# Reading a nanobody interface on tRNA(adenine(34)) deaminase

An isoleucine sits on an exposed strand of the target, with an aspartate on one side and a pair of leucines on the other. This greasy patch with a charged rim belongs to tRNA(adenine(34)) deaminase from Alphaproteobacteria, and our nanobody is modelled against it.

Target sequence: MKDHPDQPTAAETAVMNDLIDRARAEADTGGKAGIAAAVMRGDILLARGMNEVHLDHDPTRHAEIVALSAATRALKDPSLDGCTLLTTLQPCEMCLAAMRFAGIARVIYAAGRPDVPTDKYFAFPGLNIPDFREADHKDFTAIGGLCDHRILDIYAAKDD

Starting nanobody: QVQLQESGGGLVQPGGSLRLSCAASGGTIGSFAMSWVRQAPGEGREWVSSISSDGRYTFYADSVKGRFTIARDNVKNTLYLLMDSLKSDDTAVYYCAKQDRTEEYLNLPHWGQGTQVTVSS

A model of the two together, with the target as the first chain:
């Protein structure tokens, strides 16, 4: 339960930097802010996901949801207990609930809610990670700011 | 560049057991997740099992769950696959693979030379 380190590991940092590279490449080609996510168990990368809202015209296809679905399909198991979710932007309310349904109690993100236009990326401005932690009644780890200097410019921009 | 060499394959009867080894040289595998994959005649590559760098997490394909055990010895720089209750469908060349940190566990860029396992009655 507390087997995960309190700080990001070298493997997690390497994956985050790769996710940032992917999110920036998507932003360059799609004209929209790119978001990328991954699911790891230890240093094993189970699956990645990119935001697919525009591709599938489906508002639920956030990068985190895509990554969670890919991971559970690869394992043929709806449970991702003991896994860590990585994402380039703090997960929204939908994605926080989704990771908890999958059994994930640890999330690492780059860009955080305070540094981005909240109304653009979050449906419920009055809810944040502390609210979910209090409601969860379980040990829930959220670590923000990992490599955020590499991506904040594409999320904080006024023209998006 | 890490070199991977598999050994321990051979001919075995159904229900038999084998232990495969993968010795690494030219670099350490202790900071990387590792996998076993296999390729049967006329088929594509099939992922068999993966293990985290510290050995804490292991995953298995449905076809081998309960019969195969992946293990590692980071001091000896070696990966193992313990195969029990072998079936004819397990006949394949078995490869060990090193996972790069940013590659999904099913996408493996670095393979060994392989060792033949043949299960025949």
């Amino acid at each position: 339960m507390k087997d995960h380190p309190d700080q990001p590991t070298a493997a997690e940092t390497a994956v985050m930097n790769d996710l940032i590279d992917r999110a920036r490449a998507e932003a360059d080609t799609g004209g929209k802010a790119g978001i990328a996510a991954a699911v790891m168990r230890g240093d094993i990368l189970l699956a990645r996901g990119m935001n697919e809202v525009h591709l599938d015209h489906d508002p639920t296809r956030h990068a985190e949801i895509v990554a969670l679905s890919a991971a559970t399909r690869a394992l043929k198991d709806p449970s991702l207990d003991g896994c860590t979710l990585l994402t380039t932007l703090q997960p929204c309310e939908m994605c926080l609930a989704a990771m908890r349904f999958a059994g994930i109690a640890r999330v690492i993100y780059a860009a955080g809610r305070p540094d981005v236009p909240t109304d653009k990326y979050f449906a419920f401005p009055g809810l944040n990670i502390p609210d979910f932690r209090e409601a969860d009644h379980k040990d829930f780890t959220a670590i923000g700011g990992l490599c955020d200097h590499r991506i904040l410019d594409i999320y904080a921009a006024k023209d998006d | 560049q890490v070199q991977l060499q598999e050994s321990g394959g051979g001919l075995v009867q159904p229900g038999g057991s084998l232990r495969l080894s993968c010795a690494a040289s030219g670099g350490t595998i202790g900071s990387f997740a590792m996998s076993w994959v296999r390729q049967a005649p006329g088929e594509g590559r099939e992922w068999v099992s993966s293990i985290s760098s510290d050995g804490r997490y292991t995953f298995y394909a449905d076809s081998v769950k309960g019969r195969f055990t992946i293990a590692r010895d980071n001091v000896k720089n070696t990966l193992y696959l313990l195969m029990d209750s072998l079936k004819s469908d397990d006949t394949a060349v078995y490869y060990c693979a090193k996972q790069d940190r940013t590659e999904e566990y099913l996408n493996l860029p670095h393979w060994g030379q392989g060792t033949q396992v043949t299960v025949s009655s």

Every structure and binding outcome here is a prediction, untested by experiment. Numbering runs sequentially along each chain and follows no antibody scheme. All substitutions are in the nanobody, and each round is compared with the reference, the best design so far.

## 1. Ser53Asp/Arg101Thr

What happens with Ser53Asp/Arg101Thr? The pair is predicted to weaken binding greatly, so the starting design remains the reference. There, Ser53 in CDR2 hydrogen-bonds to target Asp43, and Arg101 in CDR3 rests against target helix residues Ala11 and Ala14. The variant has no reliable pose. Repulsion between aspartates is plausible, but either substitution could be responsible.

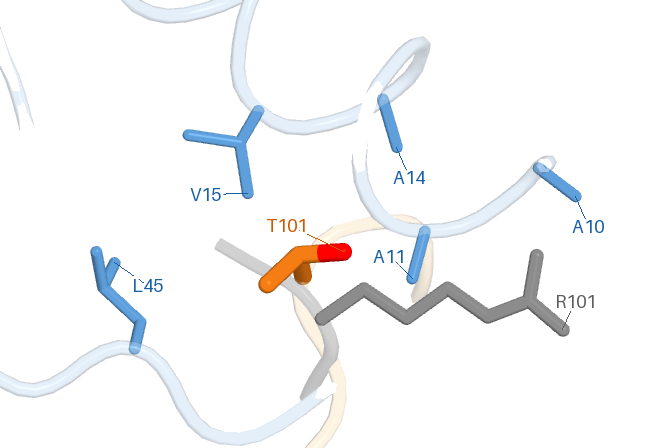
Arg101Thr overlaid on the reference pose near target Ala11 and Ala14, with the old side chain gray, the new one orange and target residues blue. Dashes in these pictures mark polar contacts in a single prediction; the discussion ignores those that don't recur across predictions.

## 2. Phe59Arg/Glu104Gln

How does Phe59Arg/Glu104Gln fare? It brings a large predicted loss and is dropped. Phe59 in CDR2 lies against target Arg41, Ile44, Leu46 and Leu75, while Glu104 in CDR3 hydrogen-bonds to the backbone of target Arg48. No convincing complex emerges, perhaps because arginine puts a positive charge among hydrophobic groups and beside another arginine.

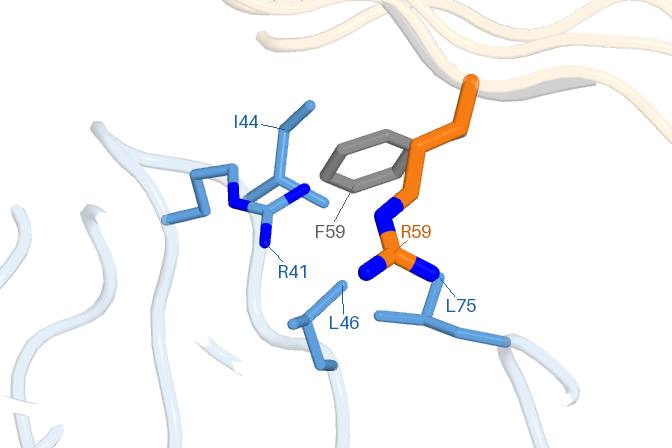
Phe59Arg overlaid on the reference pose, with target Arg41, Ile44, Leu46 and Leu75.

## 3. Tyr57Val/Gln99Val

What would you expect of Tyr57Val/Gln99Val? The predicted effect is strongly negative, and the reference stands. Tyr57 in CDR2 covers target Arg41 and Gly42, whereas Gln99 in CDR3 only grazes target Ile44 and Leu45. Valine may be too short to replace the ring, though the variant cannot be placed well enough to tell.

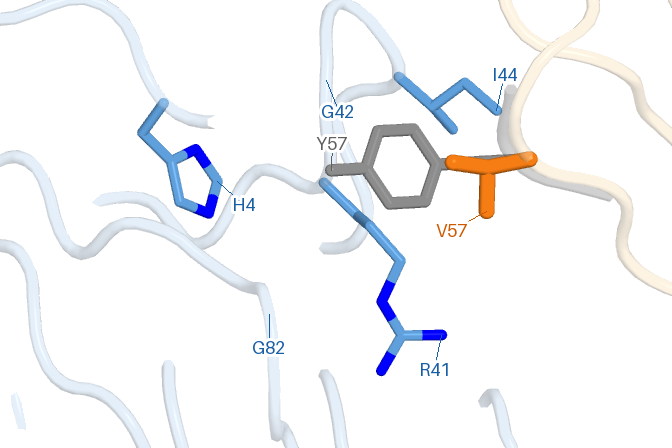
Tyr57Val overlaid on the reference pose, beside target Arg41 and Gly42.

## 4. Ile51Ala/Phe59Trp

Where does Ile51Ala/Phe59Trp take us? This variant is expected to be a much weaker binder and is set aside. Ile51 in CDR2 hardly reaches target Ile44, while Phe59 sits against it. Without a dependable new pose, we can only suggest that tryptophan crowds the patch or that alanine removes support from the loop.

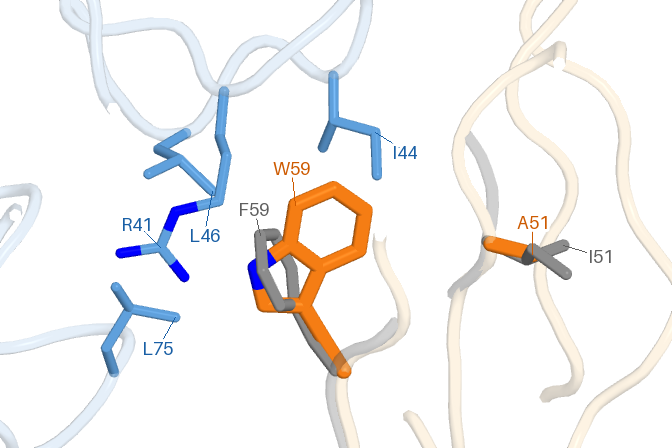
Ile51Ala/Phe59Trp overlaid on the reference pose, with target Ile44, Leu46 and Leu75.

## 5. Tyr57Thr/Phe59Pro

And Tyr57Thr/Phe59Pro? Binding is predicted to weaken sharply, so neither is kept. The CDR2 rings that cover the target from Arg41 across to Leu75 disappear together, and no trustworthy pose remains. Lost packing is a likely cause, and proline may also distort the nanobody's backbone.

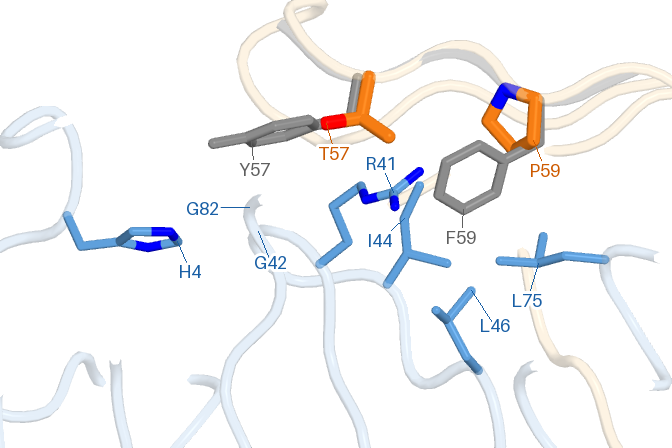
Tyr57Thr/Phe59Pro overlaid on the reference pose, with target Arg41, Gly42, Ile44 and Leu75.

## 6. Ser53Tyr/Glu103Met

Does Ser53Tyr/Glu103Met help or hurt? It gives a large predicted loss, leaving the reference unchanged. Glu103 in CDR3 merely brushes target Leu45 and Arg48, but Ser53 bonds to target Asp43 through both backbone and side chain. Tyrosine's hydroxyl may lie too far out to do serine's job, although the variant's placement is uncertain.

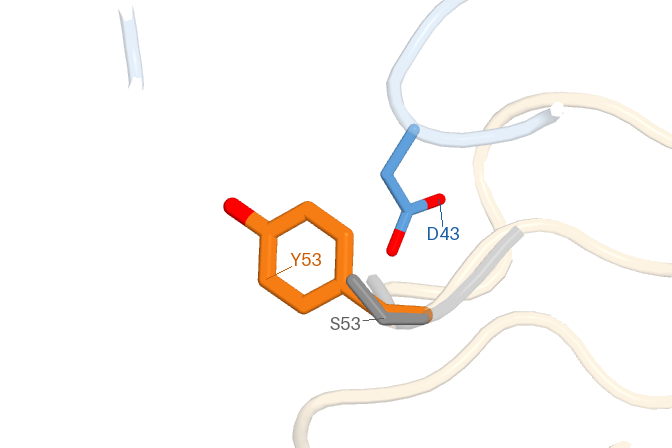
Ser53Tyr overlaid on the reference pose, next to target Asp43.

## 7. Ser52Trp/Tyr105Ile

What follows from Ser52Trp/Tyr105Ile? A far weaker binder is expected, and the pair is discarded. Ser52 in CDR2 sits against target Ile44. Tyr105 in CDR3 contacts target Ile44, Leu46 and Ala74 and pairs its backbone with Leu45. The variant finds no credible pose. Tryptophan might not fit where serine does, but this round cannot separate the substitutions.

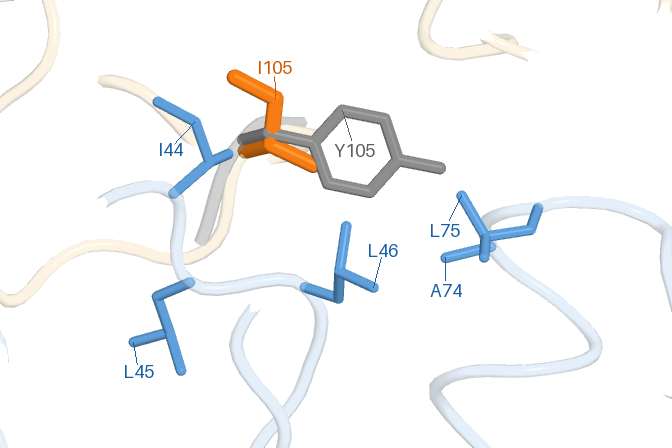
Tyr105Ile with target Ile44, Leu45, Leu46 and Ala74.

## 8. Tyr57Asn/Arg101Leu

Which way does Tyr57Asn/Arg101Leu go? Its predicted effect is heavily negative, so we keep the reference. Asparagine offers target Arg41 and Gly42 less surface than tyrosine, and branched leucine may lie less easily than arginine along target Ala11 and Ala14. Both ideas are inferences, since the new pose is unresolved.

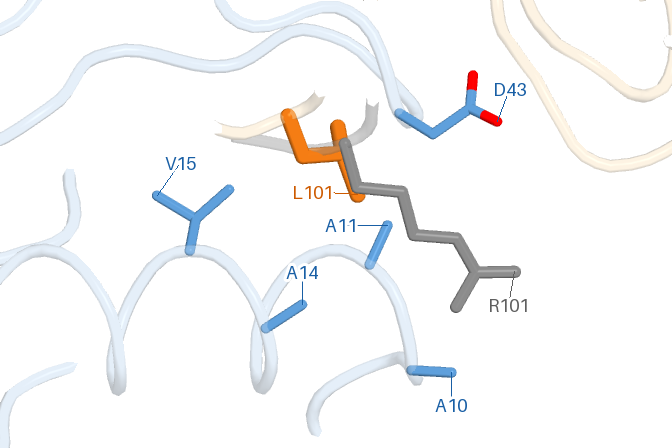
Arg101Leu with target Ala11, Ala14 and Val15.

## 9. Ser31Thr/Arg101Lys

What about Ser31Thr/Arg101Lys? Predicted binding is about the same, and the reference stays. Position 31 in CDR1 skims target Asp43 with either side chain. Lys101 gives up arginine's packing against target Ala11 and Ala14 and just reaches Val15, while nanobody Asp62 loses its salt bridge to target Lys76. Those contacts therefore appear dispensable here.

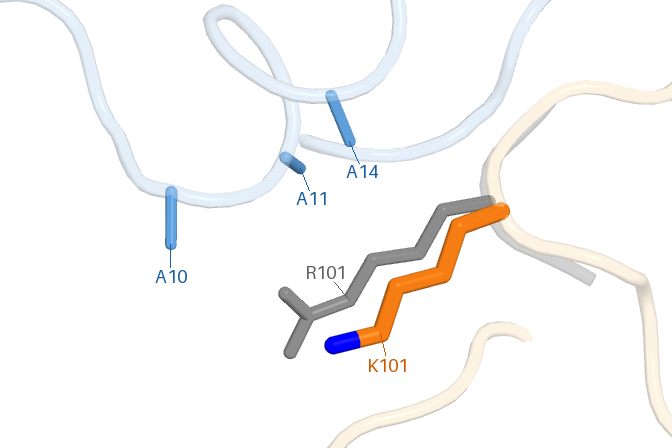
Arg101Lys with target Ala10, Ala11 and Ala14.

## 10. Ile51Leu/Ser53Met

How would you judge Ile51Leu/Ser53Met? It is predicted to weaken binding severely and goes no further. Ile51 has little contact with target Ile44, while methionine lacks the hydroxyl that Ser53 offers target Asp43. No reliable pose results. Every replacement of Ser53 so far accompanies a loss, suggesting that serine matters, though none is tested alone.

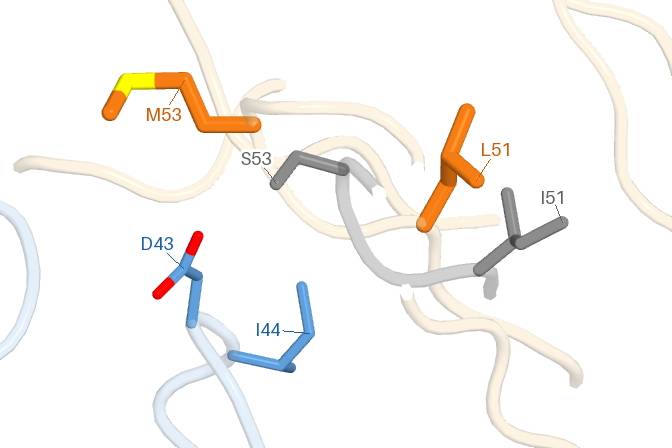
Ile51Leu/Ser53Met with target Asp43 and Ile44.

## 11. Phe32Tyr/Glu104Thr

What happens with Phe32Tyr/Glu104Thr? The pair is predicted to strengthen binding, and this variant becomes the reference. Position 32 in CDR1 grazes target Asp43 before and after. Glu104 lies against target Leu45, Ala47 and Arg48 and bonds to the Arg48 backbone, whereas Thr104 keeps only the Leu45 contact.

Elsewhere, Phe59 loses contact with target Arg41, and Tyr105 loses its packing against target Ile44 and its hydrogen bond to Ala74. The contacts do not explain the gain. Threonine's preference for extended backbones might help CDR3 lie along the target strand.

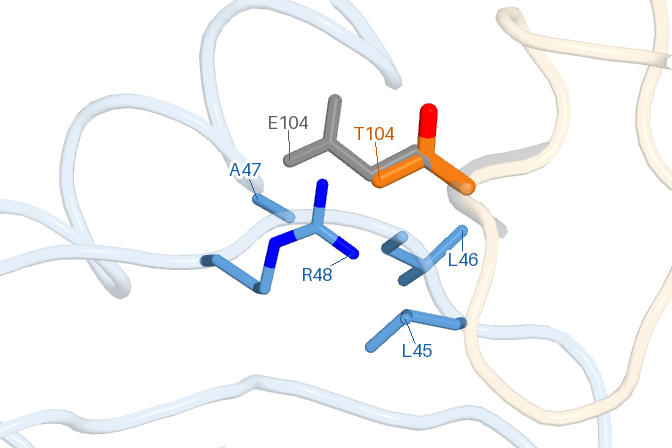
Glu104Thr with target Leu45, Leu46, Ala47 and Arg48.

## 12. Phe59Met/Glu103Tyr

Where does Phe59Met/Glu103Tyr lead? To a predicted gain, so both substitutions are carried forward. Flexible, hydrophobic Met59 retains target Ile44 and Leu46 and exchanges Leu75 for Arg41. Tyr103, like the glutamate, only brushes target Leu45 and Arg48.

Nanobody Ala33 now meets target Asp43, Thr104 reaches target Ala47, and Arg56 bonds to the backbone of target Asp3. Meanwhile Asp62 parts from target Lys76, and Thr102 from target Ala14. With changes this scattered, neither substitution can take the credit.

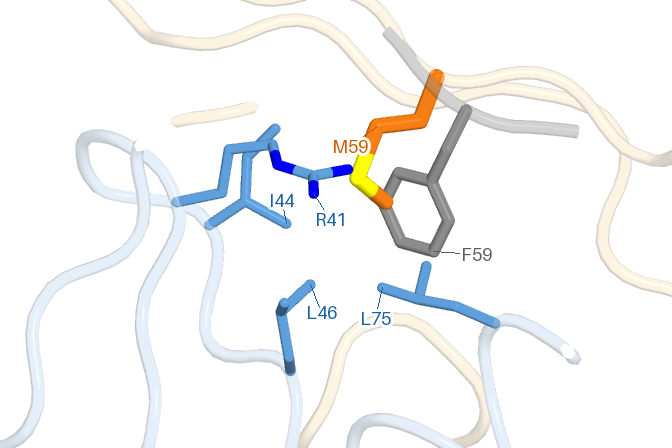
Phe59Met with target Arg41, Ile44, Leu46 and Leu75.

## 13. Ser52Leu/Arg101Leu

How does Ser52Leu/Arg101Leu compare? It is expected to be a much weaker binder, so the round 12 reference holds. There, Ser52 touches target Ile44 and Arg101 touches target Ala14. The variant cannot be placed with confidence. Crowding at position 52 would fit round 7, but Arg101Leu also appears in the loss of round 8.

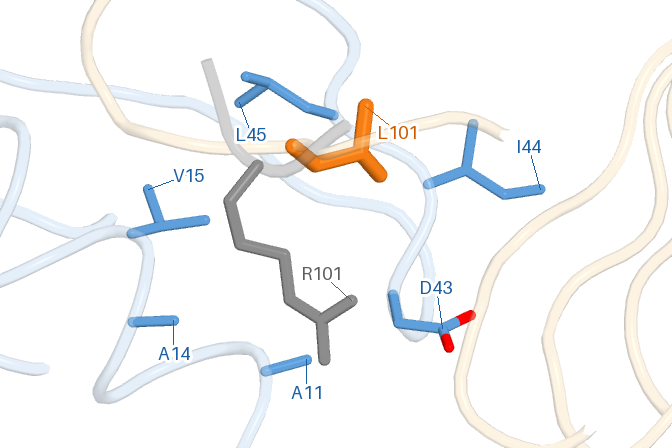
Arg101Leu overlaid on the reference pose, near target Ala11, Ala14 and Val15.

## 14. Ser50Asp/Tyr57Lys

What do you make of Ser50Asp/Tyr57Lys? The predicted loss is large, and neither is retained. Ser50 in CDR2 rests against target Ile44, and Tyr57 against target Lys2, Arg41 and Gly42. No dependable pose emerges. Burying an aspartate against isoleucine could be costly, as could placing lysine near positive neighbours.

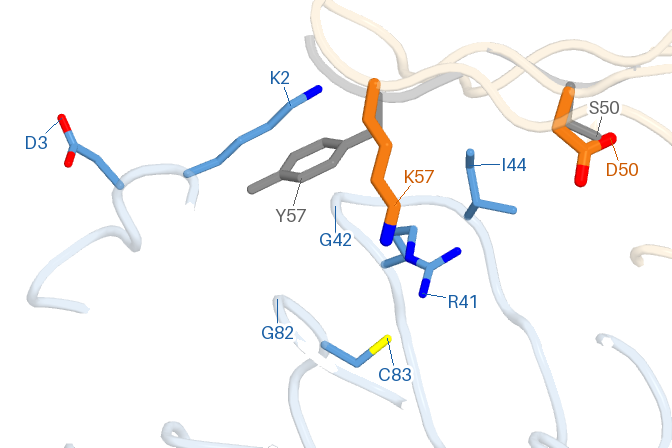
Ser50Asp/Tyr57Lys overlaid on the reference pose, with target Lys2, Arg41, Gly42 and Ile44.

## 15. Met59Phe/Tyr105Ile

Which way does Met59Phe/Tyr105Ile go? The predicted effect is positive, making this the new reference. Phe59 keeps methionine's contacts and regains target Leu75. Ile105 preserves the backbone bond to target Leu45 and the packing against Leu46, but gives up the Ile44 and Ala74 contacts that tyrosine makes in the round 12 design.

Framework residues Trp47 and Asp62 now touch target Leu75 and Lys76 respectively. Gln99 gains a hydrogen bond to the backbone of target Leu45, while Arg56 loses its bond to target Asp3. Since Ile105 is accommodated here, Ser52Trp becomes the likelier cause of the loss in round 7.

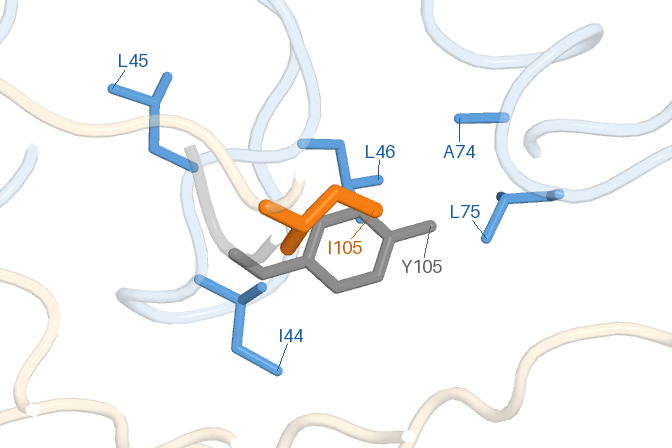
Tyr105Ile with target Ile44, Leu45, Leu46, Ala74 and Leu75.

## What this target wants from a binder

The best design overall comes from round 15. It differs from the start by Phe32Tyr/Glu103Tyr/Glu104Thr/Tyr105Ile and is expected to be a far stronger binder, with a confidently modelled interface.

Final nanobody: QVQLQESGGGLVQPGGSLRLSCAASGGTIGSYAMSWVRQAPGEGREWVSSISSDGRYTFYADSVKGRFTIARDNVKNTLYLLMDSLKSDDTAVYYCAKQDRTYTILNLPHWGQGTQVTVSS

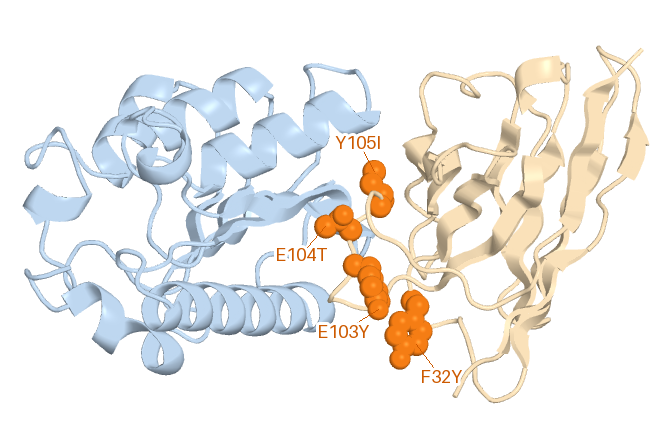
The whole final complex, with the target pale blue, the nanobody pale orange and side chains that differ from the start as orange spheres.

In CDR2, the predictions favor small serines at 50 and 52 against target Ile44, Ser53 bonding to target Asp43, and Tyr57 over target Arg41 and Gly42. Position 59 suits phenylalanine or methionine against target Ile44 and Leu46.

In CDR3, they favor hydrogen bonds to the target strand, from Gln99 and Ile105 to target Leu45 and from Thr102 to target Arg48. Compact, branched side chains at 104 and 105 fit along that strand, and arginine or lysine serves at 101 beside the helix. The tyrosines at 32 and 103 make little contact, so their contribution is unclear.

Because the substitutions come in pairs, the cautions are inferences. The predictions argue against charge at 50, bulk at 52, replacing Ser53, removing the ring at 57, leucine or threonine at 101, and arginine, tryptophan or proline at 59.